Designing an antibody against FliS

The target is FliS, a flagellar secretion chaperone from Thermoanaerobacteraceae. The binder is an antibody Fv with a heavy chain (HC) and a light chain (LC), each numbered sequentially. All structures and binding effects here are computed estimates that experiments would have to confirm.

Target: MAKKDNLHDQYLQTAVATAPPGRLLLMLYDGVIGFLSRAVDALESRNYEEANRFIVRAQEIVSELISTLDMEYEIAQALHKLYDYFNRRLIEANVKKDSTPIHEVQGYLRELREIWAKAVVTVGAGAAPPPHAAGMEV

Starting design: VH: EVQLQQSGPELVKPGASVKMSCKASGYFFLFYSIHWNKQSHGKSLEWIGYILPLLDITGYNHKFKGKATLTVDKSSSTAYMDVRTLTSEDSAVYYCGRSSKGYIEYWGQGTTLTVSS VL: DVLMTQTPLSLPVSLGDQASISCRSSQTLLDSNGENRLEWYLQKPGQSPKLLIYKASNLASGVPDRFSGSGSGTDFTLKISRVEAEDLGVYYCFQTLHTPYTFGGGTKLEIK

The site on FliS includes the loop residues E72 and Y73, the acidic E74, and a largely hydrophobic helical surface around I75, A78, L112, I115, W116 and A119. Each round makes replacements in the working design, the best so far, and is compared with it.

Round 1. Should I worry about what HC L54M and S99Y do to binding?

Result: Yes, predicted binding is far worse. HC L54 lies against target I75, L112 and I115, and HC S99 hydrogen-bonds to target E74. The variant cannot be placed reliably. A bulky tyrosine may crowd E74, though methionine could share the blame.

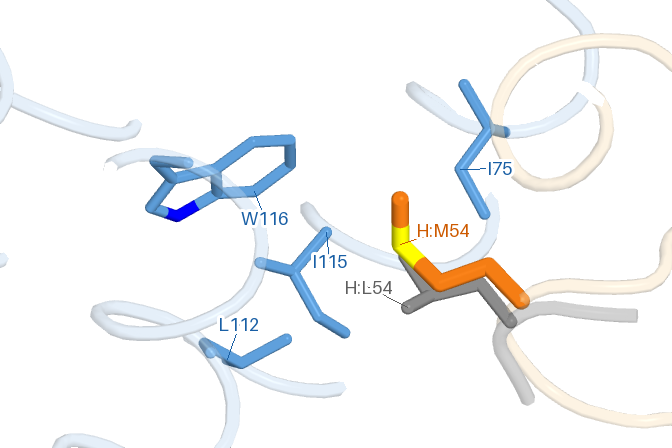
HC L54M near target I75, L112, I115 and W116, with the old side chain gray, the new one orange and the target blue. Each close-up shows one of several predicted models, with close polar atoms joined by dashes; the text goes by what most predictions agree on, which may be fewer bonds.

Round 2. What happens to binding with HC F28I?

Result: It likely stays put. In CDR-H1, phenylalanine covers target I115, K118 and A119, while isoleucine meets A119 and T122. One nonpolar contact seems to substitute for another, and the working design is unchanged.

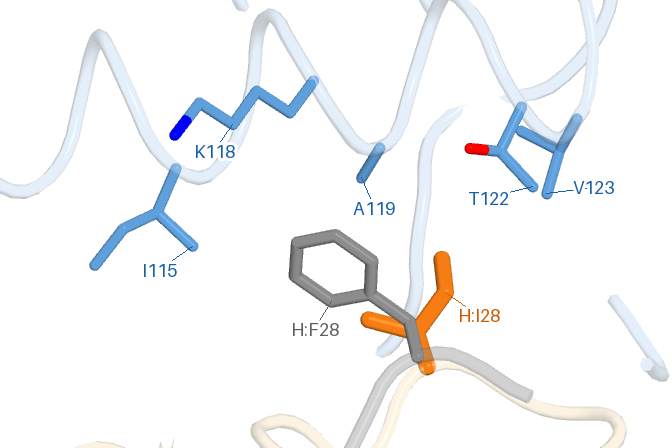
HC F28I near target I115, K118, A119 and T122.

Round 3. Could you tell me whether HC I57V and S100A improve affinity?

Result: Yes, predicted affinity improves, and both are carried forward. HC 57 grazes target A78 either way. HC A100, like serine, rests on target Y73 and pairs its backbone with E74, so the hydroxyl looks dispensable. HC L52 and L55 gain contacts with target E74 and L79 respectively. A better overall fit is plausible, but neither replacement can be credited alone.

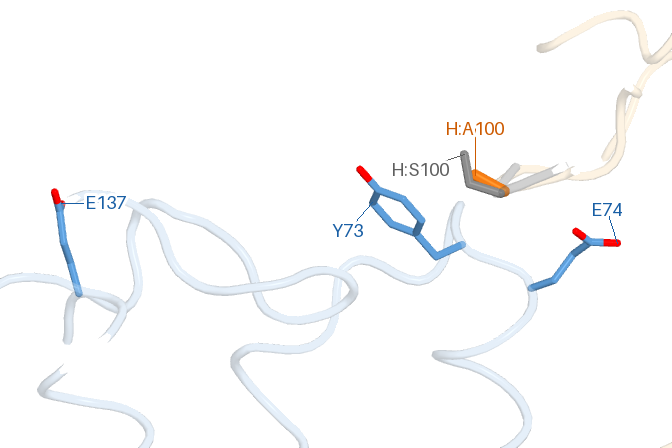
HC S100A near target Y73 and E74.

Round 4. Does the HC L30F, V57A variant retain, exceed or fall short of the working design's binding?

Result: It is predicted to fall short. HC 30 contacts target I115 as either leucine or phenylalanine, while alanine at HC 57 loses the light touch on A78. That loss or an awkward fit of the ring could be responsible.

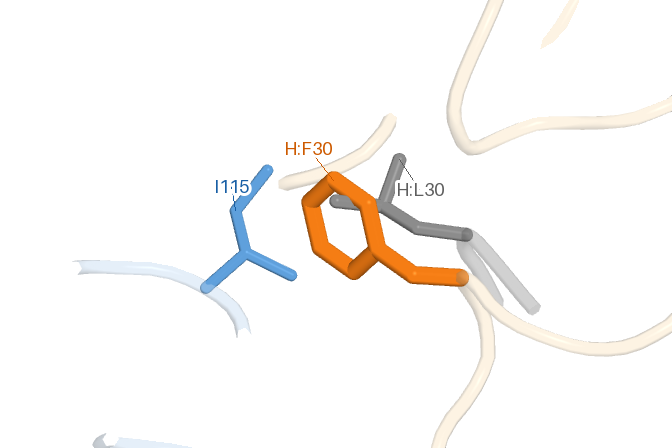
HC L30F near target I115.

Round 5. Judge HC F31S with S99R: does binding drop?

Result: Yes, it drops sharply in the prediction, and no dependable pose emerges. Serine removes the HC F31 ring from target I115, W116, A119, P129 and P130. Arginine could complement target E74 in charge, but may be too long for the space HC S99 occupies.

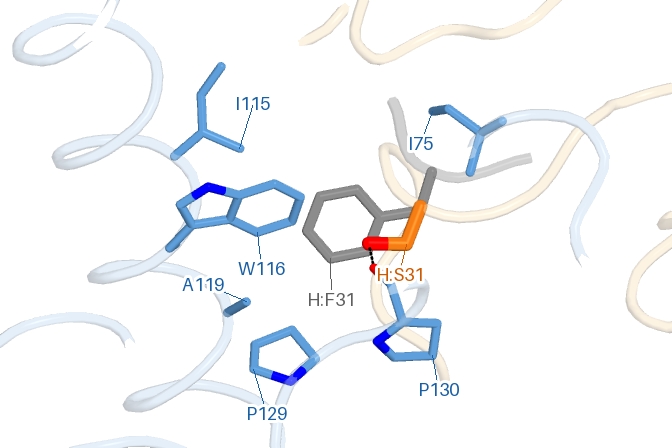
HC F31S near target I115, W116, A119 and P130.

Round 6. Are HC F28W and L30V cause for concern?

Result: Yes, binding is predicted to worsen. HC W28 keeps target A119 but gives up K118 and T122. The shorter HC V30 only brushes I75 and I115, where leucine sits firmly on I115, and HC L52 loses target E74. Thinner packing probably explains the decline.

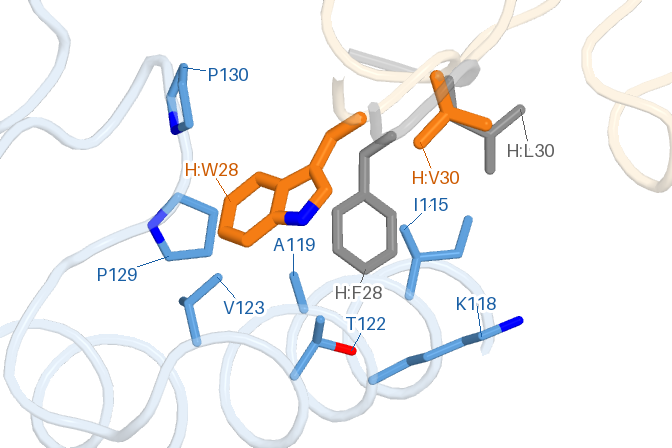
HC F28W and L30V near target I115, K118, A119 and T122.

Round 7. What becomes of binding with HC S33N?

Result: It likely goes up, and N33 joins the working design. Asparagine keeps serine's hydrogen bond to target E74 and also packs against it, while HC A100 gains a backbone hydrogen bond there. This apparently outweighs losing the HC H35 bond to E74 and the contacts HC L52 and L55 gained earlier.

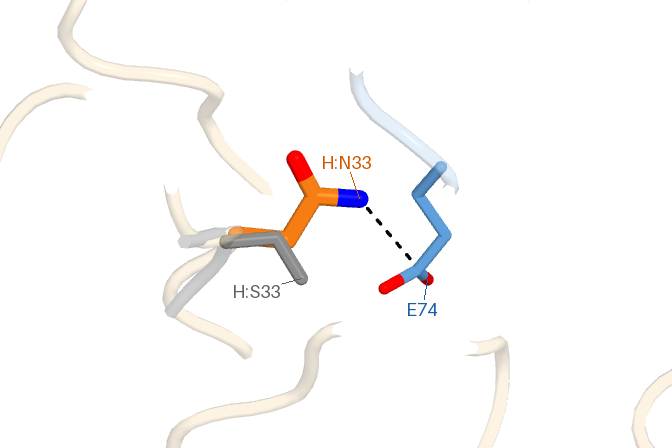
HC S33N near target E74.

Round 8. Would you say HC F28I and L54I improve affinity?

Result: Yes, computed affinity improves, and both are kept. HC I28 adds target T122 to its A119 contact. In CDR-H2, I54 retains target I75, L112 and I115 and reaches W116, so its branching may suit this hydrophobic patch. Round 2 hints that L54I matters more, though it is not tested alone.

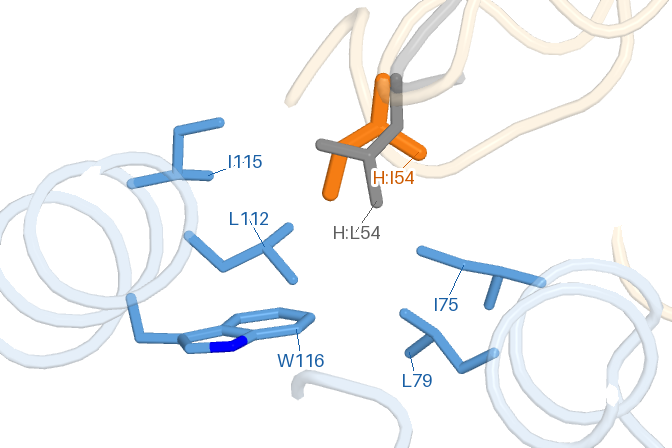
HC L54I near target I75, L112, I115 and W116.

Round 9. Do HC N33M and A100R match, beat or trail the working design?

Result: They trail it badly in predicted binding. HC M33 still lies against target E74 but cannot supply asparagine's hydrogen bond. HC R100 keeps alanine's contacts, and its additions include a salt bridge to target E137 and a hydrogen bond to the M136 backbone. These may be poor compensation for leaving a carboxylate short of a partner.

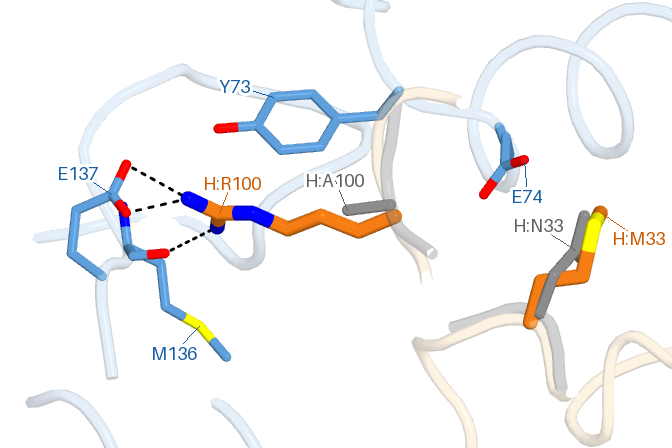
HC A100R and N33M near target Y73, E74, M136 and E137.

Round 10. Judge HC L30R with S99K: does binding fall?

Result: Yes, modelled binding falls steeply, with no trustworthy pose. Long, charged side chains replace both the leucine on target I115 and the serine bonded to E74. Either could be disruptive, though every bulky residue tried at HC 99 so far accompanies this outcome.

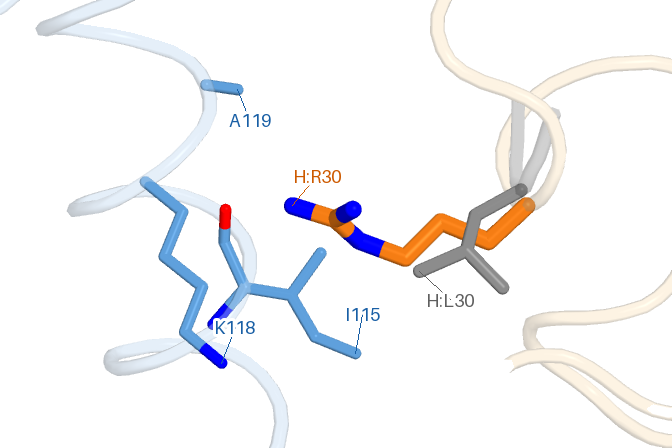
HC L30R, laid onto the earlier design's pose, near target I115, K118 and A119.

Round 11. Should HC I28F and LC E35N worry me?

Result: No, predicted binding is about the same, and the working design stands. HC F28 keeps target A119 and T122 and adds V138, to no evident benefit. LC 35, in CDR-L1, has no lasting target contact as either residue.

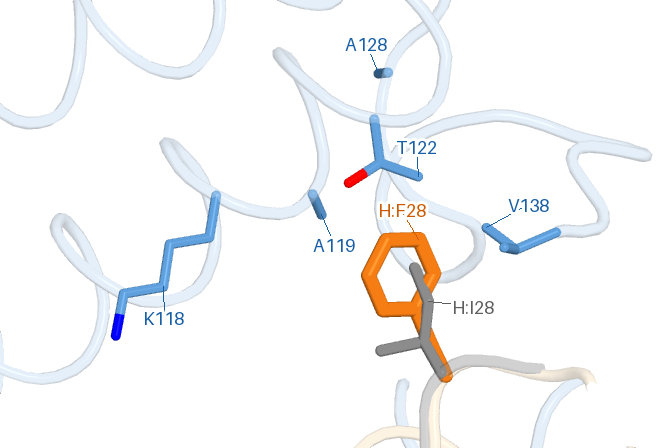
HC I28F near target A119, T122 and V138.

Round 12. What happens to binding with HC I54L and L55I?

Result: It likely goes down. HC L54 trades target W116 for L79, and HC I55 only skims A78 and L82, where leucine rests on A78. The composition is identical, so the position of each branch probably matters.

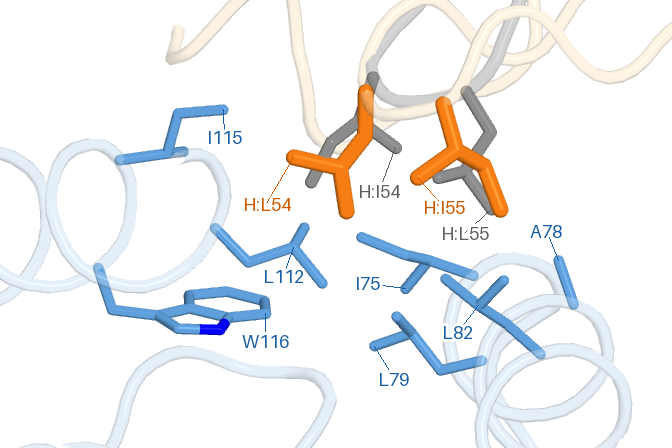
HC I54L and L55I near target I75, A78, L79, L82 and W116.

Round 13. Please tell me, does HC S99A improve affinity?

Result: No, predicted affinity drops greatly. Removing one hydroxyl in CDR-H3 reduces a hydrogen bond with target E74 to a faint contact. As the only replacement, it strongly suggests that E74 needs this donor, and that smallness alone is insufficient.

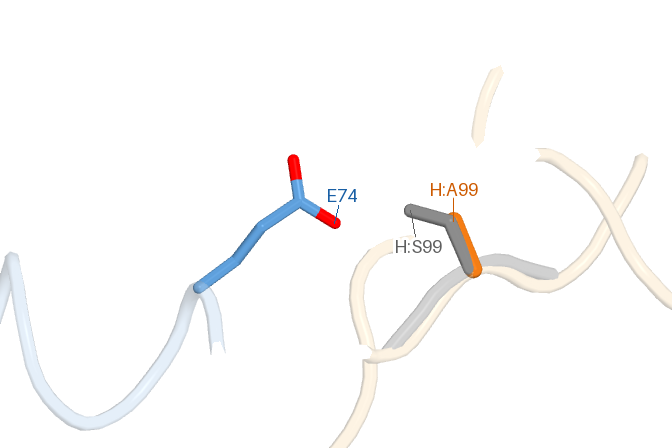
HC S99A near target E74.

Round 14. How does the HC I28F, N33S variant compare with the working design?

Result: Its predicted binding falls short. HC F28 exchanges target T122 for K118. HC S33 still bonds to E74 but no longer packs against it, and the HC G102 backbone bond to E74 disappears. Rounds 7 and 11 point to N33S as the likelier cause.

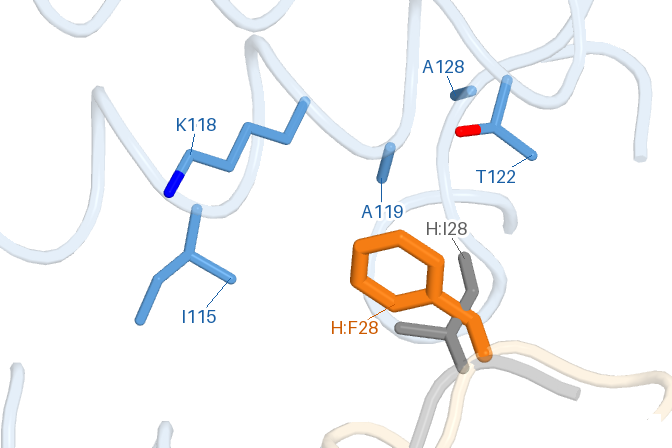
HC I28F near target K118, A119 and T122.

Round 15. Judge HC F31P with K101R: does binding drop?

Result: Yes, a large drop is predicted. HC F31 spans target I75, I115, W116, A119 and P130, whereas proline just grazes I75 and may distort the loop. HC R101 keeps lysine's contacts with target E72 and Y73 and adds a hydrogen bond to Y73. The lost ring is the natural suspect.

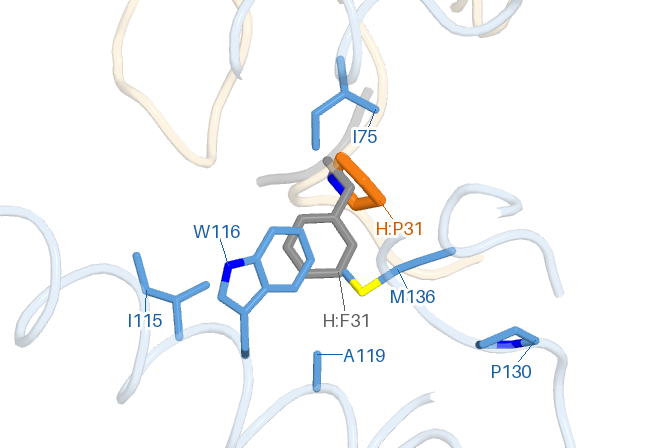
HC F31P near target I75, I115, W116, A119 and P130.

Round 16. Need I worry about HC K101R alone?

Result: No, it seems to leave predicted binding alone, and lysine stays. Both residues lie along target E72 and Y73 and form a salt bridge with E72. This points to F31P as the source of the previous round's loss.

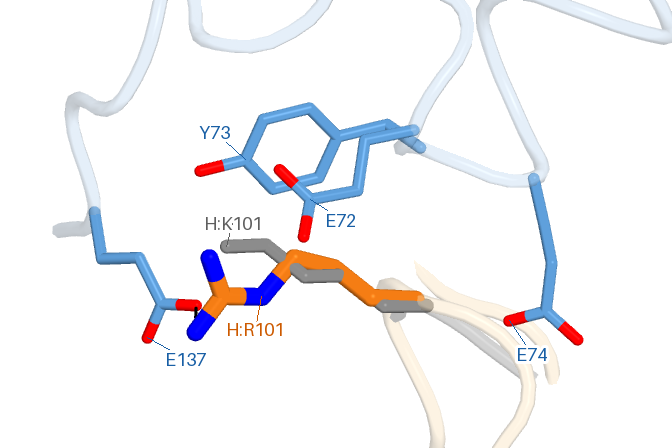
HC K101R near target E72 and Y73.

The best design overall comes from round 8 and carries HC F28I, S33N, L54I, I57V and S100A. It is predicted to bind far better than the start, with a confidently modelled interface.

Final design: VH: EVQLQQSGPELVKPGASVKMSCKASGYIFLFYNIHWNKQSHGKSLEWIGYILPILDVTGYNHKFKGKATLTVDKSSSTAYMDVRTLTSEDSAVYYCGRSAKGYIEYWGQGTTLTVSS VL: DVLMTQTPLSLPVSLGDQASISCRSSQTLLDSNGENRLEWYLQKPGQSPKLLIYKASNLASGVPDRFSGSGSGTDFTLKISRVEAEDLGVYYCFQTLHTPYTFGGGTKLEIK

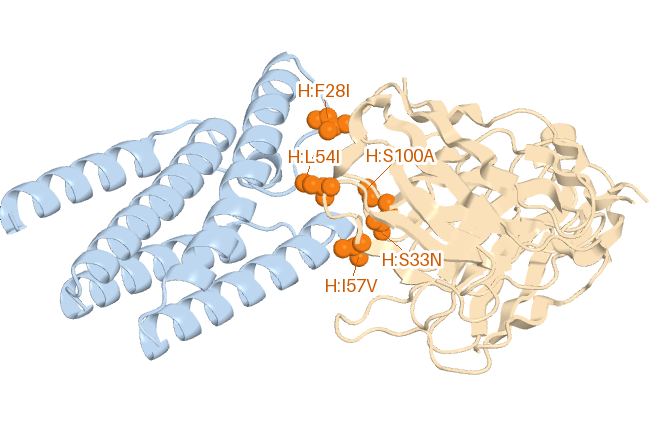
The final complex, with the target pale blue, the binder pale orange and side chains that differ from the start as orange spheres.

What does FliS want from a binder? The predictions favor compact hydrogen-bond donors around target E74: serine at HC 99 and asparagine at HC 33, supported by the backbones of HC A100 and G102. Beside them, lysine or arginine at HC 101 pairs with target E72.

On the hydrophobic surface, they favor phenylalanine at HC 31, isoleucine at HC 54 and leucine at HC 30 and 55, with HC L52 on target I75. HC 28 accepts isoleucine or phenylalanine. They argue against removing the donors to E74, putting bulk at HC 99, losing the HC 31 ring, or assuming that extra contacts at the rim will repay losses at the center.